The binder covers a largely hydrophobic patch on a YraN family protein from Bdellovibrionales. Strands supply an aromatic and aliphatic floor, bordered by a loop, a short stretch of helix and several charged side chains.

Target sequence: MPASKNTLHWSHSRGVQAELAVANYFTKKHFVILKSRFRTVYAEIDLIVESRDHEIWILEIKTLSSFDFLDVRVSWKQKERLKRAHLFVQSRTPKRVRLALAFVDRAGEVLVIEDF

Starting minibinder, 87 residues: NHFAELAEIARKIKNKAVGRILEDFFEKAADAQEEYERTGDERYYNAAMKFLDGAIAAIIKHSGKLSEEEQEAIKEGLRLQFKAMGQ

Modelled complex:
Amino acid sequence: MPASKNTLHWSHSRGVQAELAVANYFTKKHFVILKSRFRTVYAEIDLIVESRDHEIWILEIKTLSSFDFLDVRVSWKQKERLKRAHLFVQSRTPKRVRLALAFVDRAGEVLVIEDF
Amino acid sequence: NHFAELAEIARKIKNKAVGRILEDFFEKAADAQEEYERTGDERYYNAAMKFLDGAIAAIIKHSGKLSEEEQEAIKEGLRLQFKAMGQ
């Protein structure tokens, strides 16, 4: 699971760029960025943000793969780990916690799928 | 699966060039997913995911040609599809 985005420089840099694009997307929508790459015992959460309405969103970020395709797959095991991480974060706050996917293209454009 | 419903949403998109692109991706995903469900052959599942991948890339690329209402309809269909995939 801790598949190393740090094994290749361009891979690490692209992951940072994707995180920045998504963070910028949410900042423009007046969300506050709370945490990035937050590790729980269940999963590493890519980004945690808070809406103006005081809802917490935990985000899984998917970027274009190296072969001109987005990696849109969410494996059953990854989905289960994300569900457990979602419940963990929800248990730590009275605020509503939502789980969402953020797809990011090479231009930094973002599509968000909420409550998957 | 919800790919056929997404194809129907794509058919209603006002920009027909974009609508046909999305419809084509979703129809192919639906066909591949049906074959996966019938056969259990993971190659059909992988094909369905590649067509879904293409659809999402096209949605992002053409987002400026879609109304907010059209984008929300597509996003709801995608939400349902991703939710179903986690079961």

The binder's third helix lies across the target's loop residues L70, V72 and R73 and reaches strand residues F103 and L111. Its fourth helix covers the target's L101, F103 and I113 through D115. All structures and binding outcomes here come from computation, not measurement. Every mutation is in the binder, and each variant is built on and compared with the incumbent, the best design so far.

## Variant 1

Would I56→T be predicted to mature affinity?

Result: No, it erodes predicted affinity. In the third helix, I56 rests against the target's L70, V72 and F103. Threonine keeps F103 and meets L64 but loses the loop contacts. A smaller, more polar side chain probably suits these greasy surroundings less well.

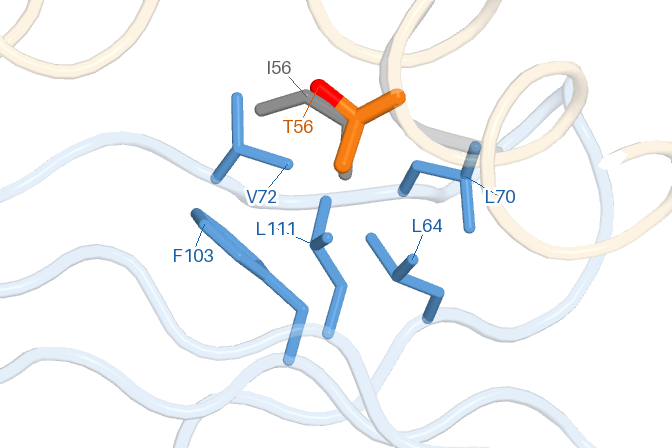
I56→T near target L64, L70, V72 and F103, with the old side chain gray, the new one orange and target residues blue. Only one of the repeated predictions is pictured each time, with dashes for its possible hydrogen bonds; the text goes by what most predictions agree on, which may be fewer bonds.

## Variant 2

Suppose F82→L/G86→A is introduced. What happens to predicted binding?

Result: It falls sharply, and no reliable complex emerges. In the fourth helix, F82 lies against the target's L101, F103 and I113, while G86 only grazes target W76 and K79. Losing the broad aromatic ring is a plausible cause, but the mutations are not separated.

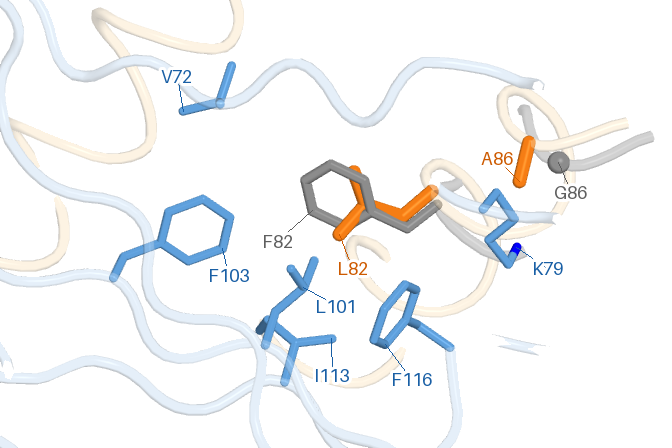
F82→L/G86→A overlaid on the incumbent's pose, near target K79, L101, F103 and I113.

## Variant 3

With I56→L, should we expect the binder to improve?

Result: No, expect no meaningful change, so the incumbent stays. Leucine gives up the target's L70 and V72 and touches L64 and F103, just as threonine does. Contacts alone cannot explain their different outcomes; leucine's preservation of isoleucine's size and hydrophobicity may.

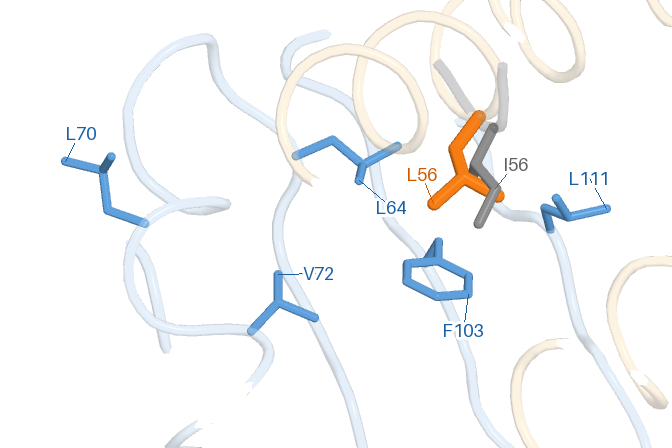
I56→L beside target L64, L70, V72 and F103.

## Variant 4

Is the predicted effect of M49→K/F82→L on affinity enhancing, neutral or detrimental?

Result: Strongly detrimental, with no dependable binding mode. M49, in the third helix, leans on the target's R73, where a lysine could meet charge repulsion. The binder also loses its ring at 82 again, and either change could be responsible.

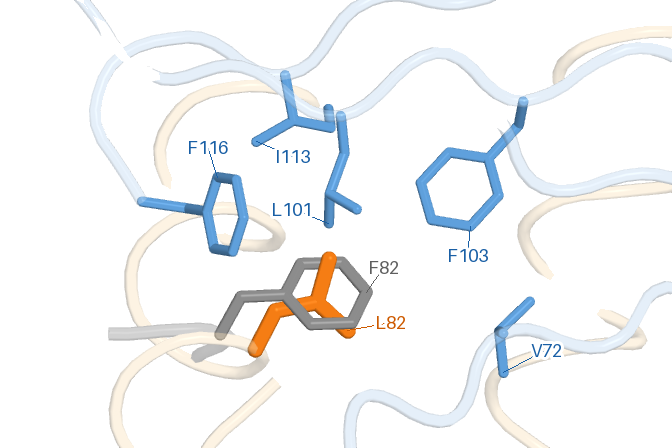
F82→L overlaid on the incumbent's pose, near target L101, F103 and I113.

## Variant 5

True or false: L52→W/R79→Y makes the binder weaker in the model.

Result: True, it is modelled as much weaker and cannot be placed with confidence. The binder's L52 touches target V72, and its R79 runs along target I113, E114 and D115. Tryptophan may crowd the loop, while tyrosine removes a positive charge beside an acidic edge.

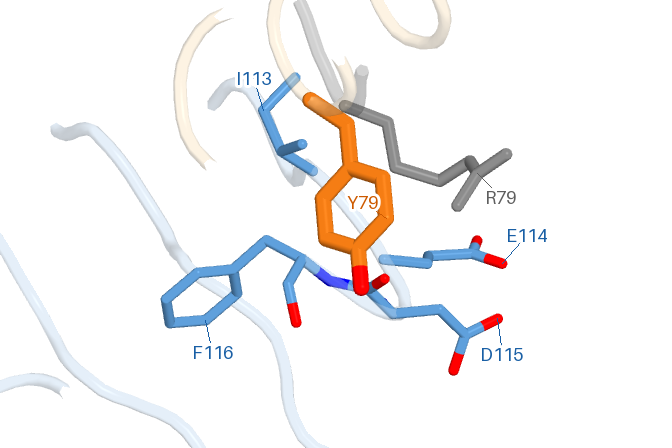
R79→Y overlaid on the incumbent's pose, near target I113, E114 and D115.

## Variant 6

Would the I56→W variant be predicted to bind less well than the incumbent?

Result: Yes, far weaker binding is predicted, and the pose becomes uncertain. This mutation alone is enough. The space that isoleucine fills between the target's L70, V72 and F103 seems too tight for a rigid double ring, however hydrophobic.

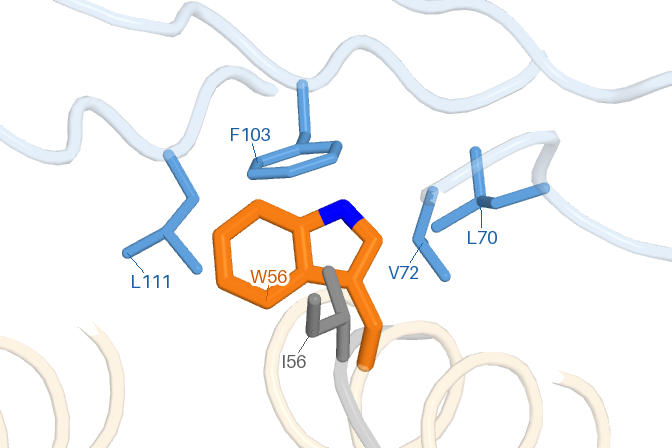
I56→W overlaid on the incumbent's pose, among target L70, V72, F103 and L111.

## Variant 7

Would M49→F count as affinity-maturing in the model?

Result: No, predicted affinity stays flat and the mutation is not kept. Phenylalanine retains methionine's contact with the target's R73 and adds V72. This position apparently has room for a ring, but the extra contact brings no clear benefit.

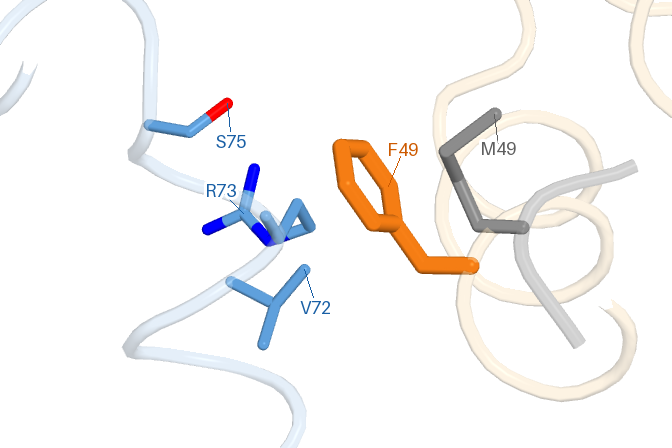
M49→F beside target V72 and R73.

## Variant 8

What happens to computed binding when I56→Y/F82→L is introduced?

Result: It drops steeply, leaving no trustworthy pose. Both binder positions originally touch the target's F103. Tyrosine at 56 may overfill its space, as tryptophan seems to, and leucine at 82 may underfill its own. Their separate effects are unknown.

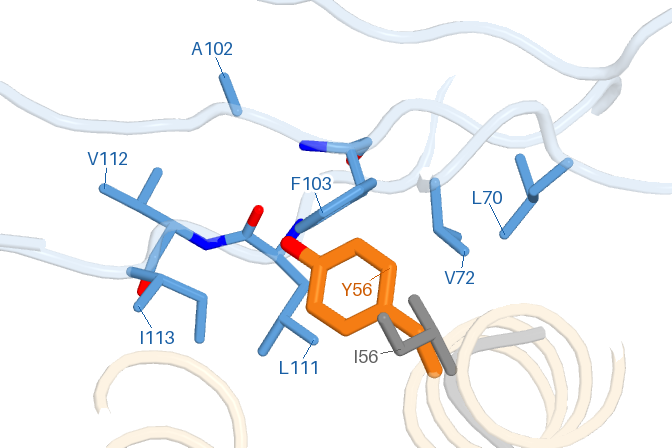
I56→Y overlaid on the incumbent's pose, near target L70, V72, F103 and L111.

## Variant 9

If we introduce D53→K/K75→W, should we expect improvement?

Result: No, expect a large decline, with the binder docked differently. Originally its D53 touches target L70 and V72, and its K75 lies on target L111 and I113. Now K53 meets target L64 and L111 and forms a salt bridge with D105, while W75 sits on target F69, V72 and R73. The two positions have roughly traded sides of the patch, and the new salt bridge evidently does not compensate.

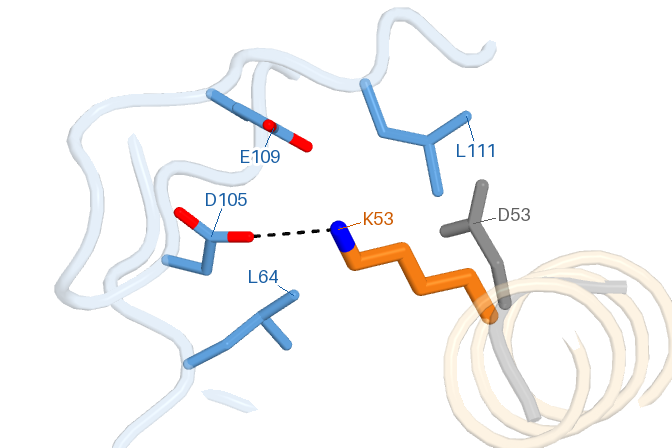
D53→K near target L64, D105 and L111, with the old binder overlaid on the new pose.

## Variant 10

How does M49→E/I56→W classify for predicted affinity: enhancing, neutral or detrimental?

Result: Severely detrimental, with no convincing complex. Glutamate at 49 could in principle pair with the target's R73, but it does not rescue the design. I56→W causes a comparable decline by itself, so little is learned about the glutamate.

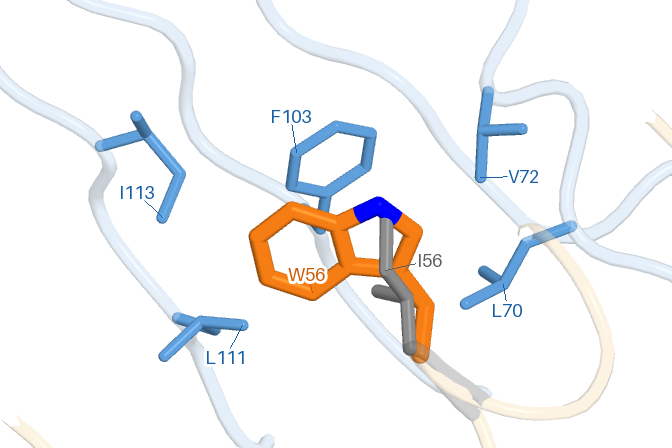
I56→W overlaid on the incumbent's pose, near target L70, V72, F103 and I113.

## Variant 11

True or false: I56→M/G86→A weakens predicted binding.

Result: True, it is predicted to become weaker. Methionine touches the target's L64 and F103 but leaves L70 and V72, and A86 settles against target K79. The binder's K75 gains a hydrogen bond to the backbone of target V112. Its R79 trades packing on target I113 and E114 for a salt bridge and a backbone hydrogen bond with E114. These polar gains may not repay the lost packing, though neither mutation is isolated.

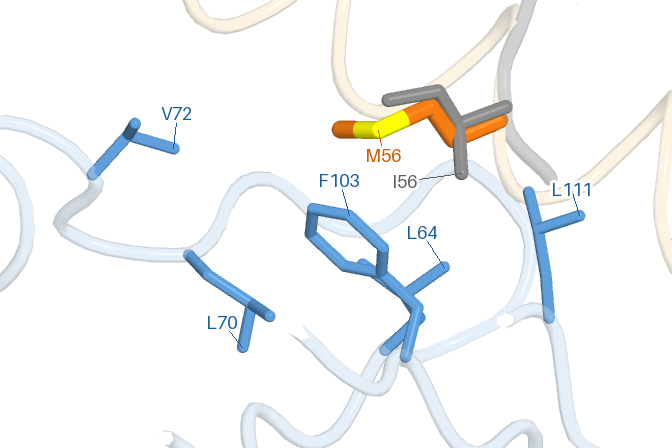
I56→M beside target L64, L70, V72 and F103.

## Variant 12

Would the M49→Q/L52→Y variant be expected to bind less well than the incumbent?

Result: Yes, weaker binding is expected, and the pose shifts. Q49 leaves the target's R73 to touch V72 and hydrogen-bond to the V74 backbone, while Y52 moves from target V72 to F103. The binder's D53 gains a salt bridge with target K62, but its I60 loses F103 and its R79 loses D115. The shift seems to cost more than the new contacts return.

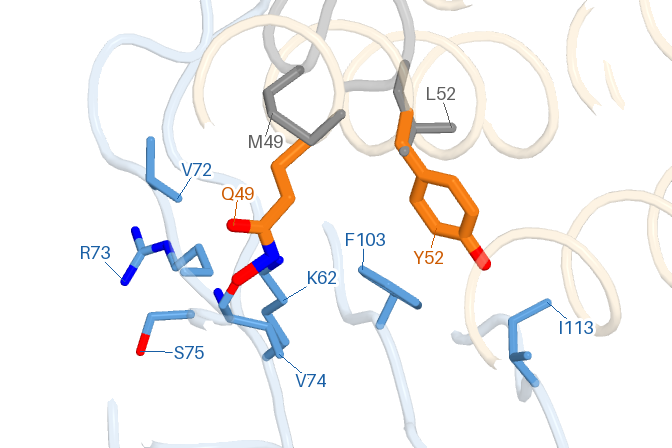
M49→Q/L52→Y near target V72, R73, V74 and F103.

## Variant 13

Would M49→E/F82→V be predicted to mature affinity?

Result: No, predicted affinity erodes badly and no pose is secure. Valine is even smaller than leucine and less at home in a helix, so it probably cannot span the target's L101, F103 and I113. The charge at 49, beside target R73, may also contribute.

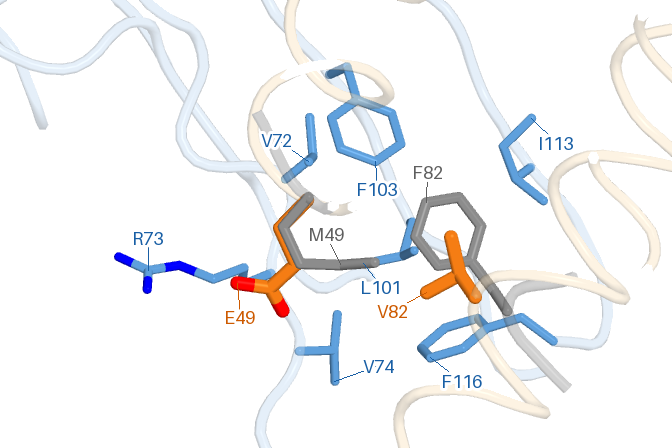
M49→E/F82→V overlaid on the incumbent's pose, near target R73, L101, F103 and I113.

## Variant 14

Suppose I59→F/R79→H is introduced. What happens to predicted binding?

Result: It decreases greatly, and the binder's placement is unreliable. I59, in the third helix, touches the target's L111, where a ring may be too bulky. Histidine at 79 is shorter than arginine and mostly uncharged, so it may be a poorer partner for target E114 and D115.

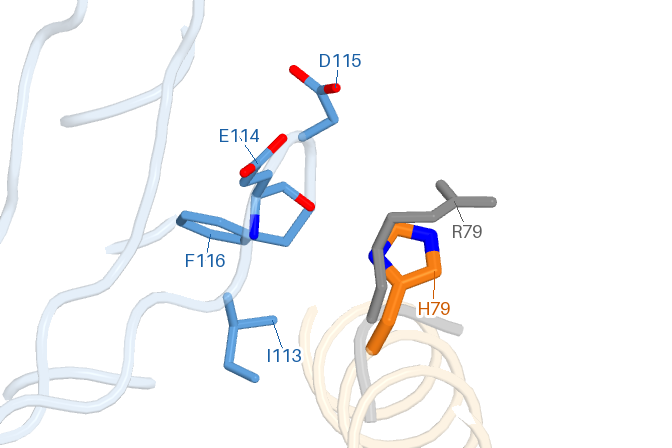
R79→H beside target I113, E114 and D115.

## Variant 15

With F82→V/Q87→K, should we expect a better binder?

Result: No, expect a steep decline and no well-defined complex. The binder's terminal Q87 only brushes target W76, making position 82 the likelier cause. Every variant with leucine or valine there has fared this way, although each carries a second mutation.

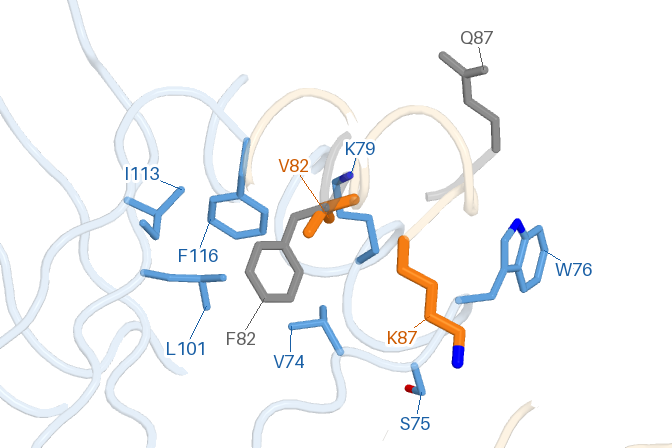
F82→V/Q87→K overlaid on the incumbent's pose, near target W76, K79, L101 and I113.

## Variant 16

Is D53→S/K83→R predicted to be enhancing, neutral or detrimental for affinity?

Result: Enhancing, and this variant becomes the incumbent. Serine at 53 keeps aspartate's contact with target V72, drops the packing on L70 and removes a charge beside these hydrophobic residues. In the fourth helix, K83 scarcely reaches the target. R83 lies against target F116, hydrogen-bonds to the D115 backbone and makes a hydrogen bond involving backbone with target K79. Arginine's flat, donor-rich tip plausibly suits this corner, but the credit belongs to the pair.

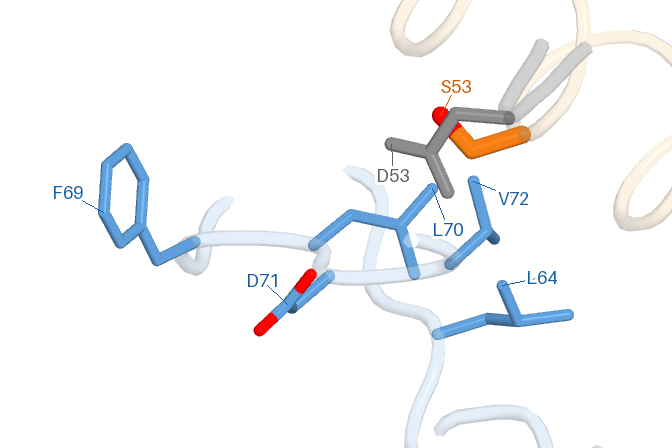
D53→S beside target L70, D71 and V72.

## Variant 17

True or false: adding F82→Y to the new incumbent weakens its predicted binding.

Result: False, it is predicted to become stronger and takes over as incumbent. Tyrosine preserves phenylalanine's packing on target L101 and F103 and its backbone hydrogen bond to target K79. It also reaches target V74 and F116 and hydrogen-bonds to the V72 backbone, presumably through its hydroxyl. Elsewhere, the binder's N46 gains a hydrogen bond to target R73. The benefit likely comes from keeping the ring while adding a polar tip with a partner in reach.

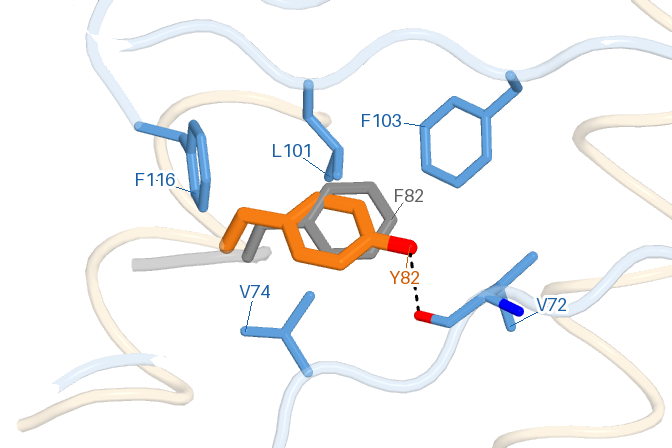
F82→Y among target V72, V74, L101, F103 and F116.

## Variant 18

Would the K75→D/R83→Q variant be predicted to bind less well than the incumbent?

Result: Yes, much weaker binding is predicted, with no credible pose. The long stem of the binder's K75 lies on target L111 and I113, which a short, charged aspartate would cover poorly. Glutamine at 83 may also fall short of arginine's contacts with target D115 and F116.

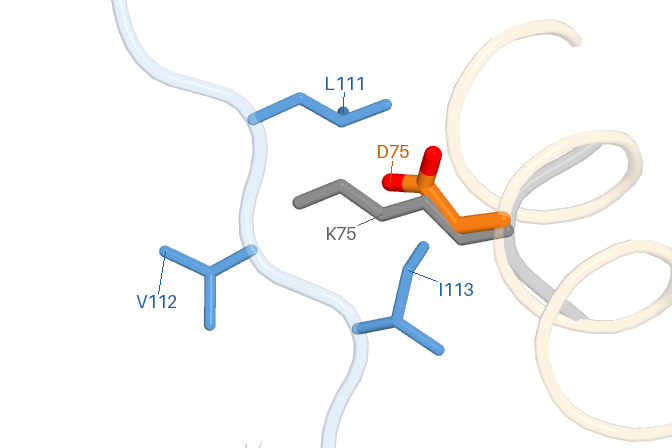
K75→D overlaid on the incumbent's pose, near target L111, V112 and I113.

## Variant 19

Would K75→L/G86→R count as affinity-maturing in the model?

Result: No, predicted affinity erodes heavily and the docking is uncertain. Leucine might suit the target's L111 and I113, but it lacks lysine's reach and charge. Arginine at 86 brings bulk and positive charge next to target W76 and K79, where glycine takes almost no room. Either could account for the loss.

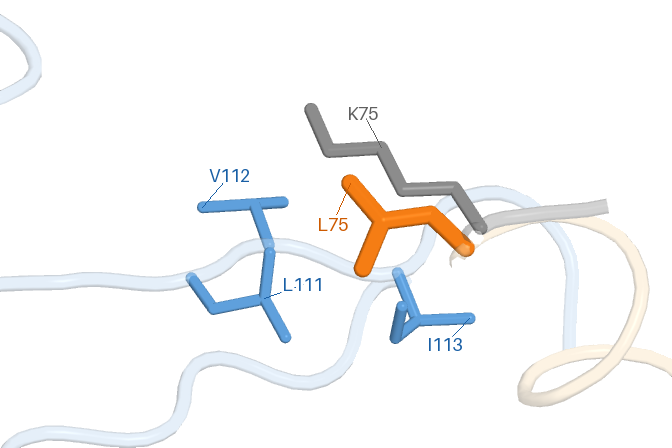
K75→L overlaid on the incumbent's pose, near target L111, V112 and I113.

## What this target wants

The best design is variant 17, carrying D53→S/F82→Y/K83→R. It is predicted to bind far better than the start, with a confidently modelled interface in which S53 also hydrogen-bonds to the backbone of target L70.

Final sequence: NHFAELAEIARKIKNKAVGRILEDFFEKAADAQEEYERTGDERYYNAAMKFLSGAIAAIIKHSGKLSEEEQEAIKEGLRLQYRAMGQ

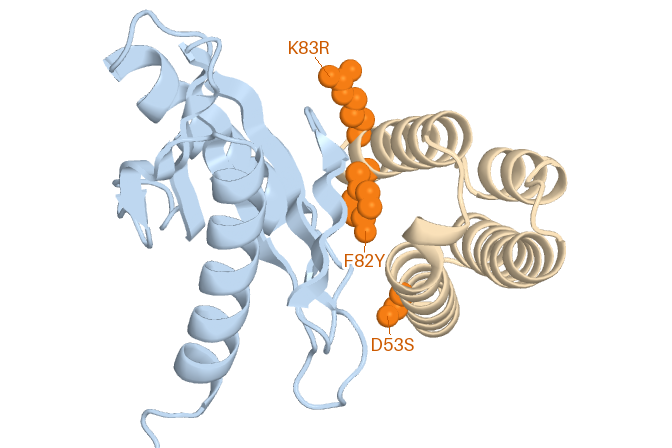
The final complex, with the target pale blue, the binder pale orange and side chains that differ from the start as orange spheres.

The predictions favor an aromatic ring at binder position 82, over the target's L101 and F103. Tyrosine, which also reaches the loop backbone, is the only mutation shown to help on its own. At 56 they favor a medium-sized hydrophobe, isoleucine or leucine, against target F103. The binder's L52, I59, I60 and L78 complete the hydrophobic cover of target V72, L111 and I113, and position 49 accepts methionine or phenylalanine.

Around that core, the predictions favor small, neutral serine at 53 together with arginine at 83. They also support keeping the binder's long, basic K75 and R79 along the stretch from target L111 to D115, though replacements there appear only in pairs.

They argue against threonine or tryptophan at 56 and, less directly, against small aliphatic residues at 82 and bulky rings at 52 or 59. New salt bridges are no guarantee of better predicted binding: the variants that gain them also lose existing packing and fare worse.